Tuning a minibinder against a phosphotransferase EIIB domain

The starting design is a 75-residue minibinder that rests its second and third helices, and the loop between them, against a phosphotransferase system EIIB component type 2/3 domain-containing protein from Erysipelotrichaceae.

Target sequence: MKTIEIRFVCMGGVHATIFKEKLQSLMKDKERCIIKMCSPQDVIPCDLIVLLPMLAYRKKDLEKFVRKNEYIIPLDHYIYSSLQPDLFLSNLEILVDDILHSALT

Starting design: SKRQKELKKELIGIFKEAMRLLRERAEKGNSEEINKKIIKNLDKMFKIQEKLEPDKDDEFAEKLIETIYDYMVIQ

Modelled complex:
């Protein structure tokens, strides 16, 4: 079974850590989806990128690490501020499902 | 450039006000009103960041913004 690798591209702070942990706890397929924090400089090829709002300008530089440009998802700063990843979760789960269906073909 | 230096100076001013609000929050307690003021300062910082020339080797604005978020959680 293929693991979905998600990079949470951030500055490595406490707020980012809490948001990432809450997001990971809400994922439907926790066993197949691995979320790892990393800086923009440390990104390696992966399935999805969640990009913090202050790093949104890095989107184009990071497109080479994912199969489709829509697999880089900038995080809304109001959602990030609120620490409520459930407001972001439905978008993320749609892309995870897309990747899983593509892997079956 | 002179415009980029002026934008960075304005950004620092807004950051200092956000930090002042965070110190006030630590003294007087967490409230919806003070949190809204801090978030308004964050909005201003994001607007200035849009006008700054990106610099992958100097994450100045990004680090200031993340500092505010981190202090909001610690308190």
């Amino acid at each position: 079974m293929k693991t979905i690798e998600i990079r949470f591209v951030c500055m490595g702070g406490v707020h980012a850590t809490i948001f990432k942990e809450k997001l990971q706890s809400l994922m439907k397929d926790k066993e197949r989806c691995i979320i790892k924090m990393c800086s923009p400089q440390d990104v390696i090829p992966c399935d999805l990128i969640v990009l913090l709002p202050m790093l949104a300008y890095r989107k184009k530089d990071l497109e080479k690490f994912v199969r489709k440009n829509e697999y880089i998802i900038p995080l809304d700063h109001y959602i990030y501020s609120s620490l409520q990843p459930d407001l972001f979760l439905s978008n993320l789960e749609i892309l995870v499902d897309d990747i899983l269906h593509s892997a079956l073909t | 450039s002179k415009r980029q230096k002026e934008l960075k100076k304005e950004l620092i001013g807004i950051f200092k006000e956000a930090m002042r609000l965070l110190r006030e929050r630590a003294e007087k307690g967490n409230s919806e009103e003070i949190n809204k003021k801090i978030i308004k300062n964050l909005d201003k910082m994001f607007k200035i960041q849009e006008k700054l020339e990106p610099d992958k080797d100097d994450e100045f604005a990004e680090k200031l913004i993340e500092t505010i978020y981190d202090y909001m959680v610690i308190q």

Both helices touch target Met54. Helix 2 also meets target His77 and Tyr78, the loop lies against target Tyr57, and helix 3 reaches target Val14 and His15. Residues below belong to the binder unless marked as the target's, and each candidate is compared with the parent, the best design so far. Every structure, gain, loss and tie here is computed rather than measured.

1. Problem: What does P54V do in the loop? Solution: The candidate ranks far lower and is dropped. Pro54 touches target Tyr57, while valine reaches target Arg58 too, and Asp43 stops packing against target Tyr78. These modest shifts do not explain so large a fall.

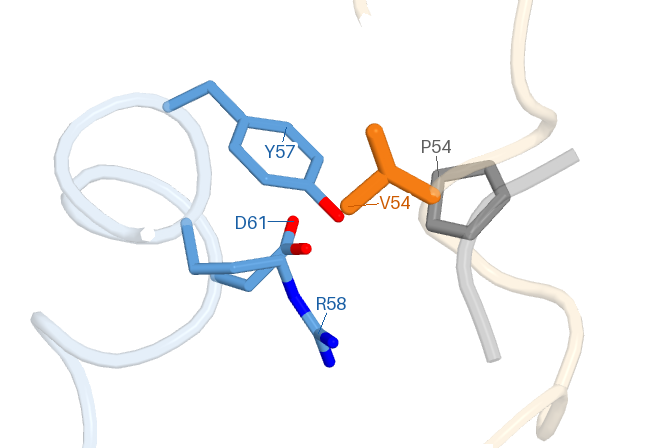
P54V beside target Tyr57, Arg58 and Asp61, with the old binder laid onto the new pose (old side chain gray, new orange, target residues blue). Throughout, dashed lines are the polar contacts of just the one model drawn; the text follows the consensus of the predictions, so the two can differ.

2. Problem: How does Q49L fare in helix 2? Solution: It ranks higher and becomes the parent. Leucine gives up glutamine's hydrogen bond to the backbone of target Met54 but lies against both that residue and target Tyr57, which probably suit a nonpolar neighbor. The backbones of Asp55 and Asp58 also gain hydrogen bonds to target Arg58.

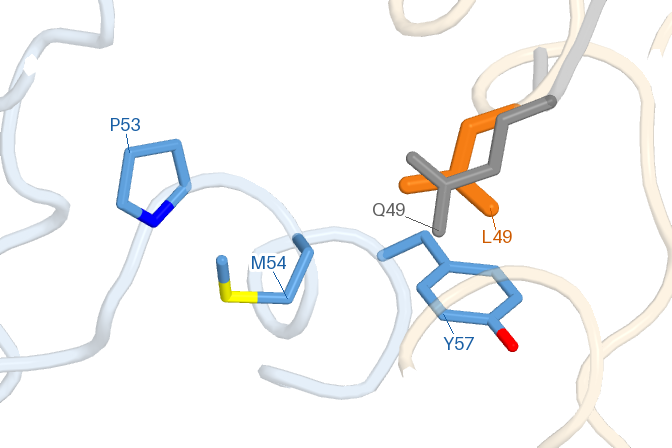
Q49L with target Pro53, Met54 and Tyr57.

3. Problem: What follows from I39N in helix 2? Solution: The predicted effect is negative, so the parent stays. Isoleucine's packing against target Tyr78 gives way to a hydrogen bond with target Ser81. Leu49 also loses target Tyr57, and the backbone bonds to target Arg58 disappear, so the cost may lie partly away from the edit.

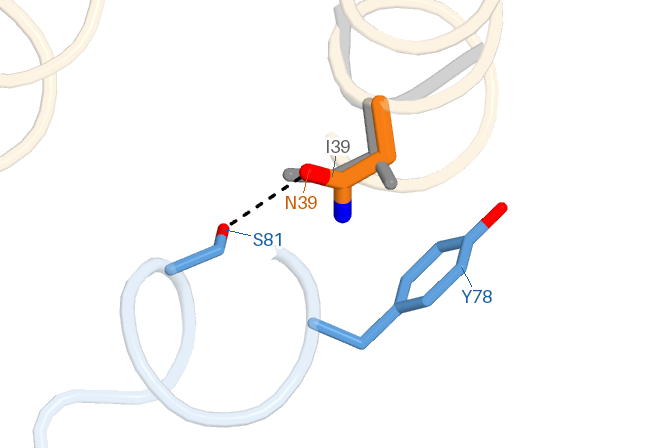
I39N with target Tyr78 and Ser81.

4. Problem: What about F46L+D58A, in helices 2 and 3? Solution: This candidate is expected to be a stronger binder, and both edits carry forward. Leu46 keeps phenylalanine's contacts with target Pro53, Met54 and His77, while position 58 trades its backbone bond to target Arg58 for packing against target Tyr57. Ile39 gains target His77 and Ser81, although Asp43 loses its hydrogen bonds to the target. Neither edit can be credited alone.

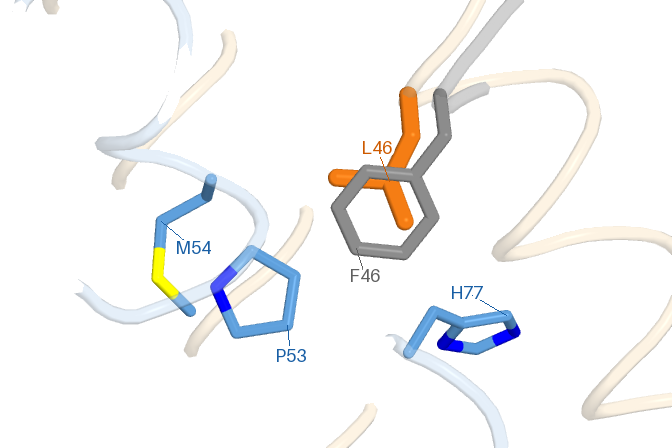
F46L with target Pro53, Met54 and His77.

5. Problem: D43E lengthens an acidic side chain in helix 2; what happens? Solution: The candidate ranks far lower and is discarded. Asp43 rests against target His77, but with glutamate the binder cannot be placed reliably. Since the charge is unchanged, the extra length may be responsible.

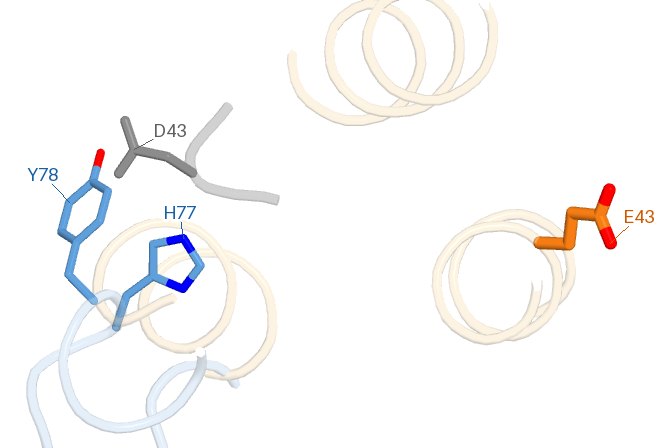
D43E laid onto the earlier design's pose, with target His77 and Tyr78.

6. Problem: How does P54V+K63L, in the loop and helix 3, compare? Solution: The predicted effect is positive, making this the new parent. Pro54 only grazes target Tyr57, whereas valine packs against target Tyr57 and Arg58. Leu63 largely gives up lysine's contact with target Met11, and Glu59 gains a salt bridge to target Arg58. P54V alone ranks far lower in the starting design, so its value apparently depends on K63L or the intervening edits.

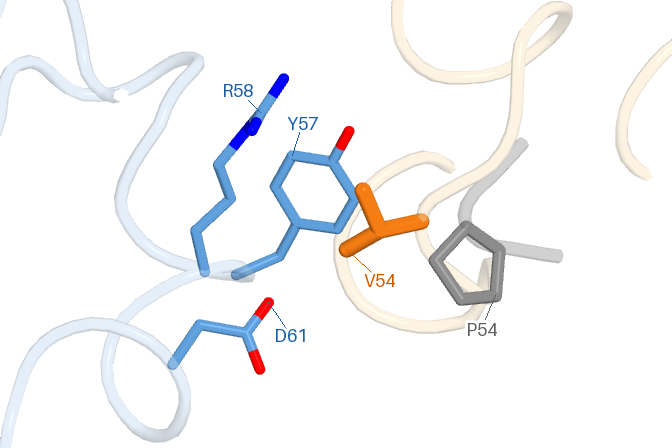
P54V with target Tyr57, Arg58 and Asp61.

7. Problem: What comes of L46Q+D70V, in helices 2 and 3? Solution: A much weaker binder is expected, and neither edit is kept. Polar Gln46 loses leucine's contact with target Met54. Val70 touches target Val14 but cannot reproduce aspartate's hydrogen bonds to the backbone of target Val14 and His15. Either loss could matter.

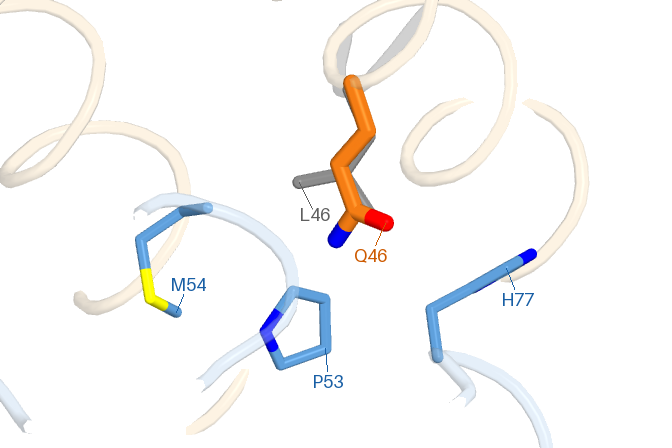
L46Q with target Pro53, Met54 and His77.

8. Problem: L49F+L63Y adds an aromatic ring to each contacting helix; what results? Solution: The predicted effect is strongly negative, and the parent stands. Phe49 still meets target Met54 and Tyr57, and Tyr63, like leucine, hardly reaches target Met11. However, Val54 and Glu59 both lose target Arg58, suggesting that the added bulk shifts the binder.

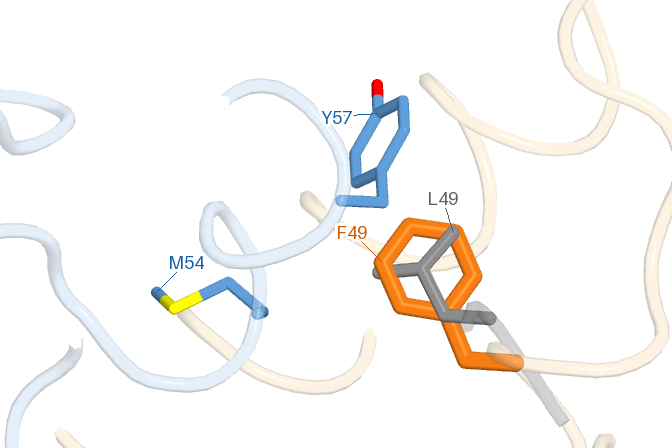
L49F with target Met54 and Tyr57.

9. Problem: Where does D70E+I74T, late in helix 3, rank? Solution: It is about level with the parent, which stays. Glu70 preserves aspartate's hydrogen bonds to the backbone of target Val14 and His15, so either acid seems to serve. Ile74 only brushes target Val14, and threonine makes no lasting contact.

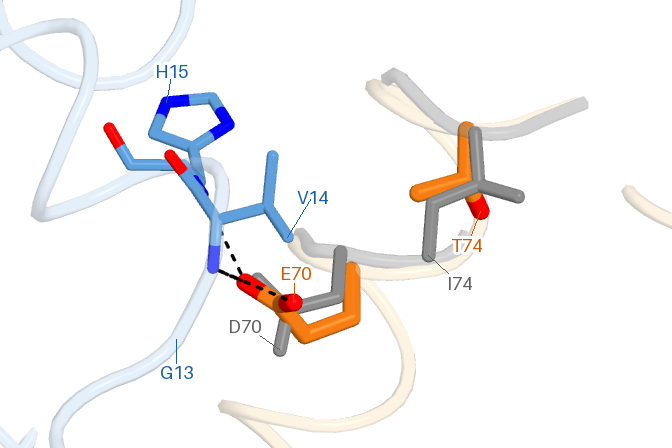
D70E+I74T with target Gly13, Val14 and His15.

10. Problem: What does I39N+I74L do across the two helices? Solution: The predicted effect is neutral, and the pair is not adopted. Asn39 keeps isoleucine's contacts with target His77 and Tyr78 and hydrogen-bonds to target Ser81, while position 74 still skims target Val14. Unlike candidate 3, this one loses nothing elsewhere, which may explain the tolerance.

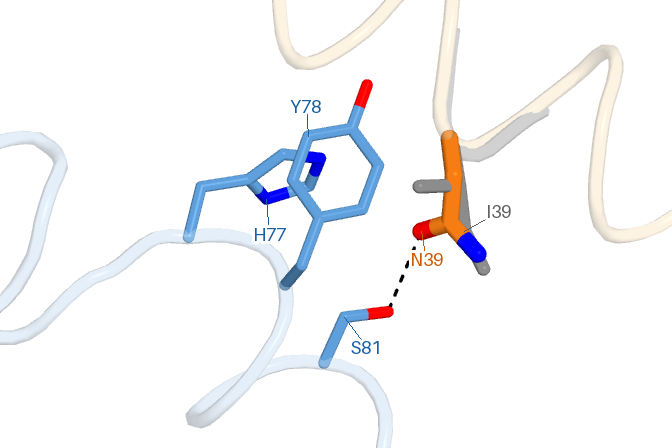
I39N with target His77, Tyr78 and Ser81.

11. Problem: D43N removes a charge from helix 2; how does it fare? Solution: It ranks about the same, so Asp43 remains. Asparagine likewise lies against target His77 and Tyr78, adding a hydrogen bond to the latter. Taken with D43E, this suggests that length matters more than charge here.

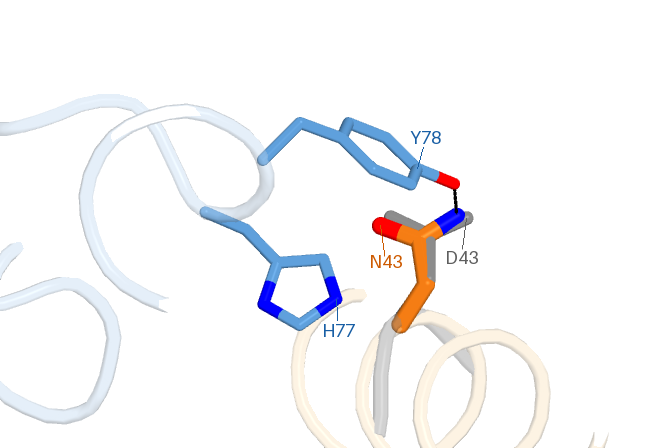
D43N with target His77 and Tyr78.

12. Problem: What is the effect of I65A+Y69A in helix 3? Solution: The candidate ranks far lower and is set aside. In the parent, Ile65 touches target Met54, and Tyr69 spans target His15, Met54, His77, Tyr80 and Ser81. The double alanine yields no dependable pose, plausibly because that packing is gone, though the edits' shares cannot be separated.

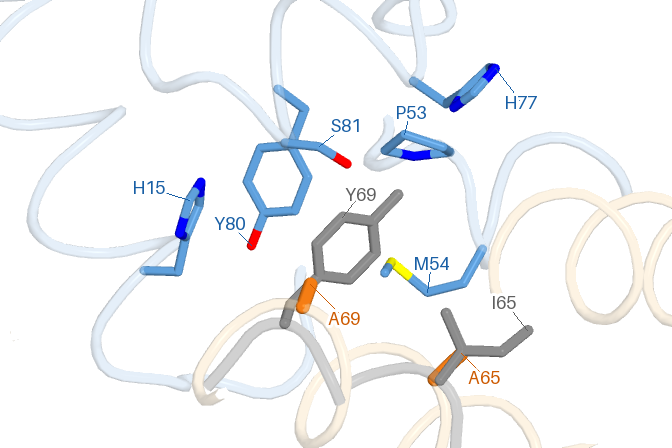
I65A+Y69A with target His15, Pro53, Met54, His77, Tyr80 and Ser81.

13. Problem: How does E62W in helix 3 turn out? Solution: It is expected to be a much weaker binder, so Glu62 stays. Glutamate packs against target Met11, Leu55 and Tyr57, hydrogen-bonds to that tyrosine and forms a salt bridge with target Arg58. Tryptophan offers packing but neither polar link, and Val54 loses its contacts. Bulk seems a poor substitute.

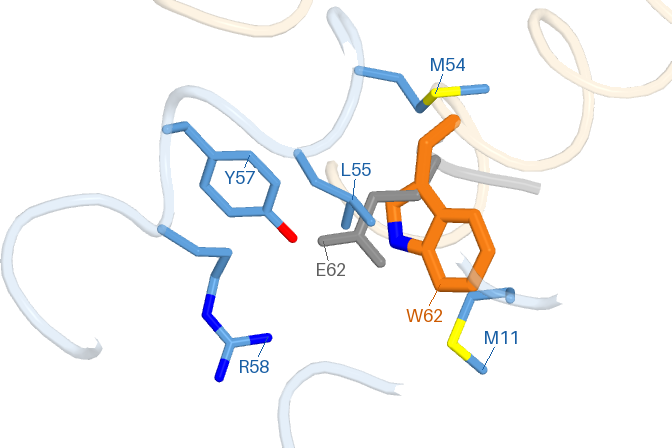
E62W with target Met11, Met54, Leu55, Tyr57 and Arg58.

14. Problem: And E62R, at the same position? Solution: It too ranks far lower and is dropped. Arginine hydrogen-bonds to the backbone of target Met54, but glutamate's polar links vanish and Leu49 loses target Met54 and Tyr57. A positive charge near target Arg58 is probably unfavorable.

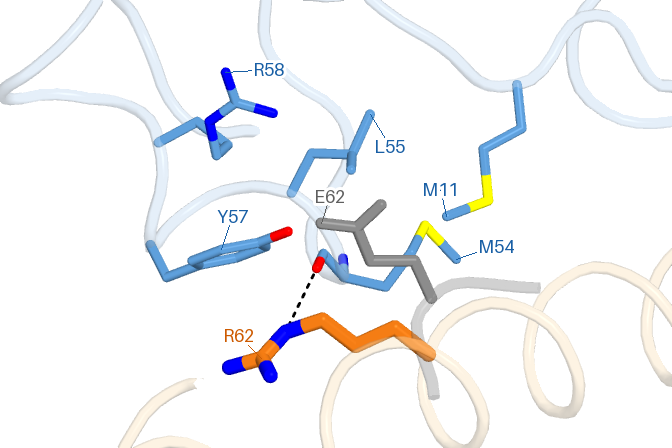
E62R with target Met11, Met54, Leu55, Tyr57 and Arg58.

15. Problem: What happens with L49K+E62Y, in helices 2 and 3? Solution: The predicted effect is strongly negative, leaving the parent in place. No reliable pose emerges. Lysine puts a charge where leucine meets target Met54 and Tyr57, and tyrosine cannot form glutamate's salt bridge, so both edits may contribute.

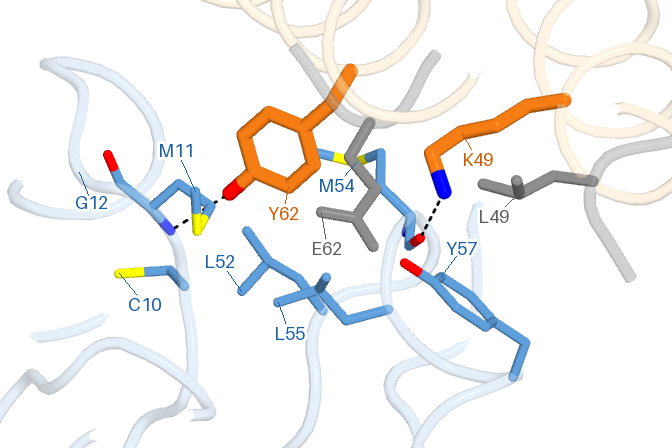
L49K+E62Y with target residues including Met11, Met54, Leu55 and Tyr57.

16. Problem: How does E53D+E66D, shortening acids in the loop and helix 3, compare? Solution: It ranks far lower and is not kept. Position 53 loses only a faint contact with target Tyr57. Glu66 packs against target Met11 and hydrogen-bonds to the backbone of target Gly13, whereas aspartate merely grazes target His15. Val54 also loses target Arg58. Lost reach at 66 is a plausible cause, but it is not tested alone.

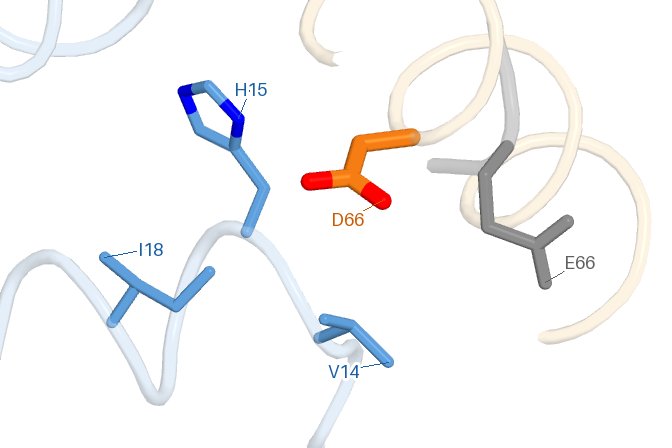
E66D with target Val14, His15 and Ile18, the old binder laid onto the new pose.

The best design overall is candidate 6, which carries F46L+Q49L+P54V+D58A+K63L. It ranks far higher than the start, and its interface is predicted with confidence.

Final design: SKRQKELKKELIGIFKEAMRLLRERAEKGNSEEINKKIIKNLDKMLKILEKLEVDKDAEFAELLIETIYDYMVIQ

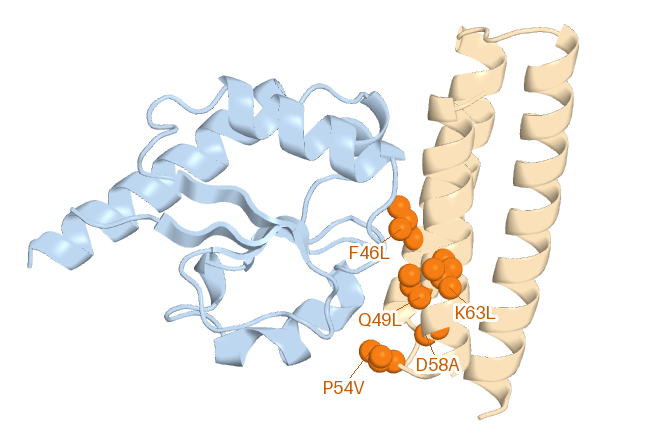
The final complex, with the target pale blue, the binder pale orange and side chains that differ from the start as orange spheres.

The predictions favor a binder that surrounds target Met54 with nonpolar surface from Leu46, Leu49, Ile65 and the ring of Tyr69, while Val54 and Ala58 lie against target Tyr57. Of the retained edits, only Q49L shows its benefit alone. Around this patch, they favor acids that reach specific partners: Glu62 for target Tyr57 and Arg58, Glu66 for the backbone of target Gly13, and aspartate or glutamate at 70 for the backbone of target Val14 and His15. Beside target His77 and Tyr78, position 43 suits a short aspartate or asparagine, and isoleucine is the safer choice at 39. Position 74 appears tolerant.

The predictions disfavor glutamate at 43 and bulky or positive residues at 62. With less certainty, because the edits come in pairs, they also disfavor polar residues at 46 or 49, a ring at 49, valine at 70 and shorter side chains at 65, 66 or 69.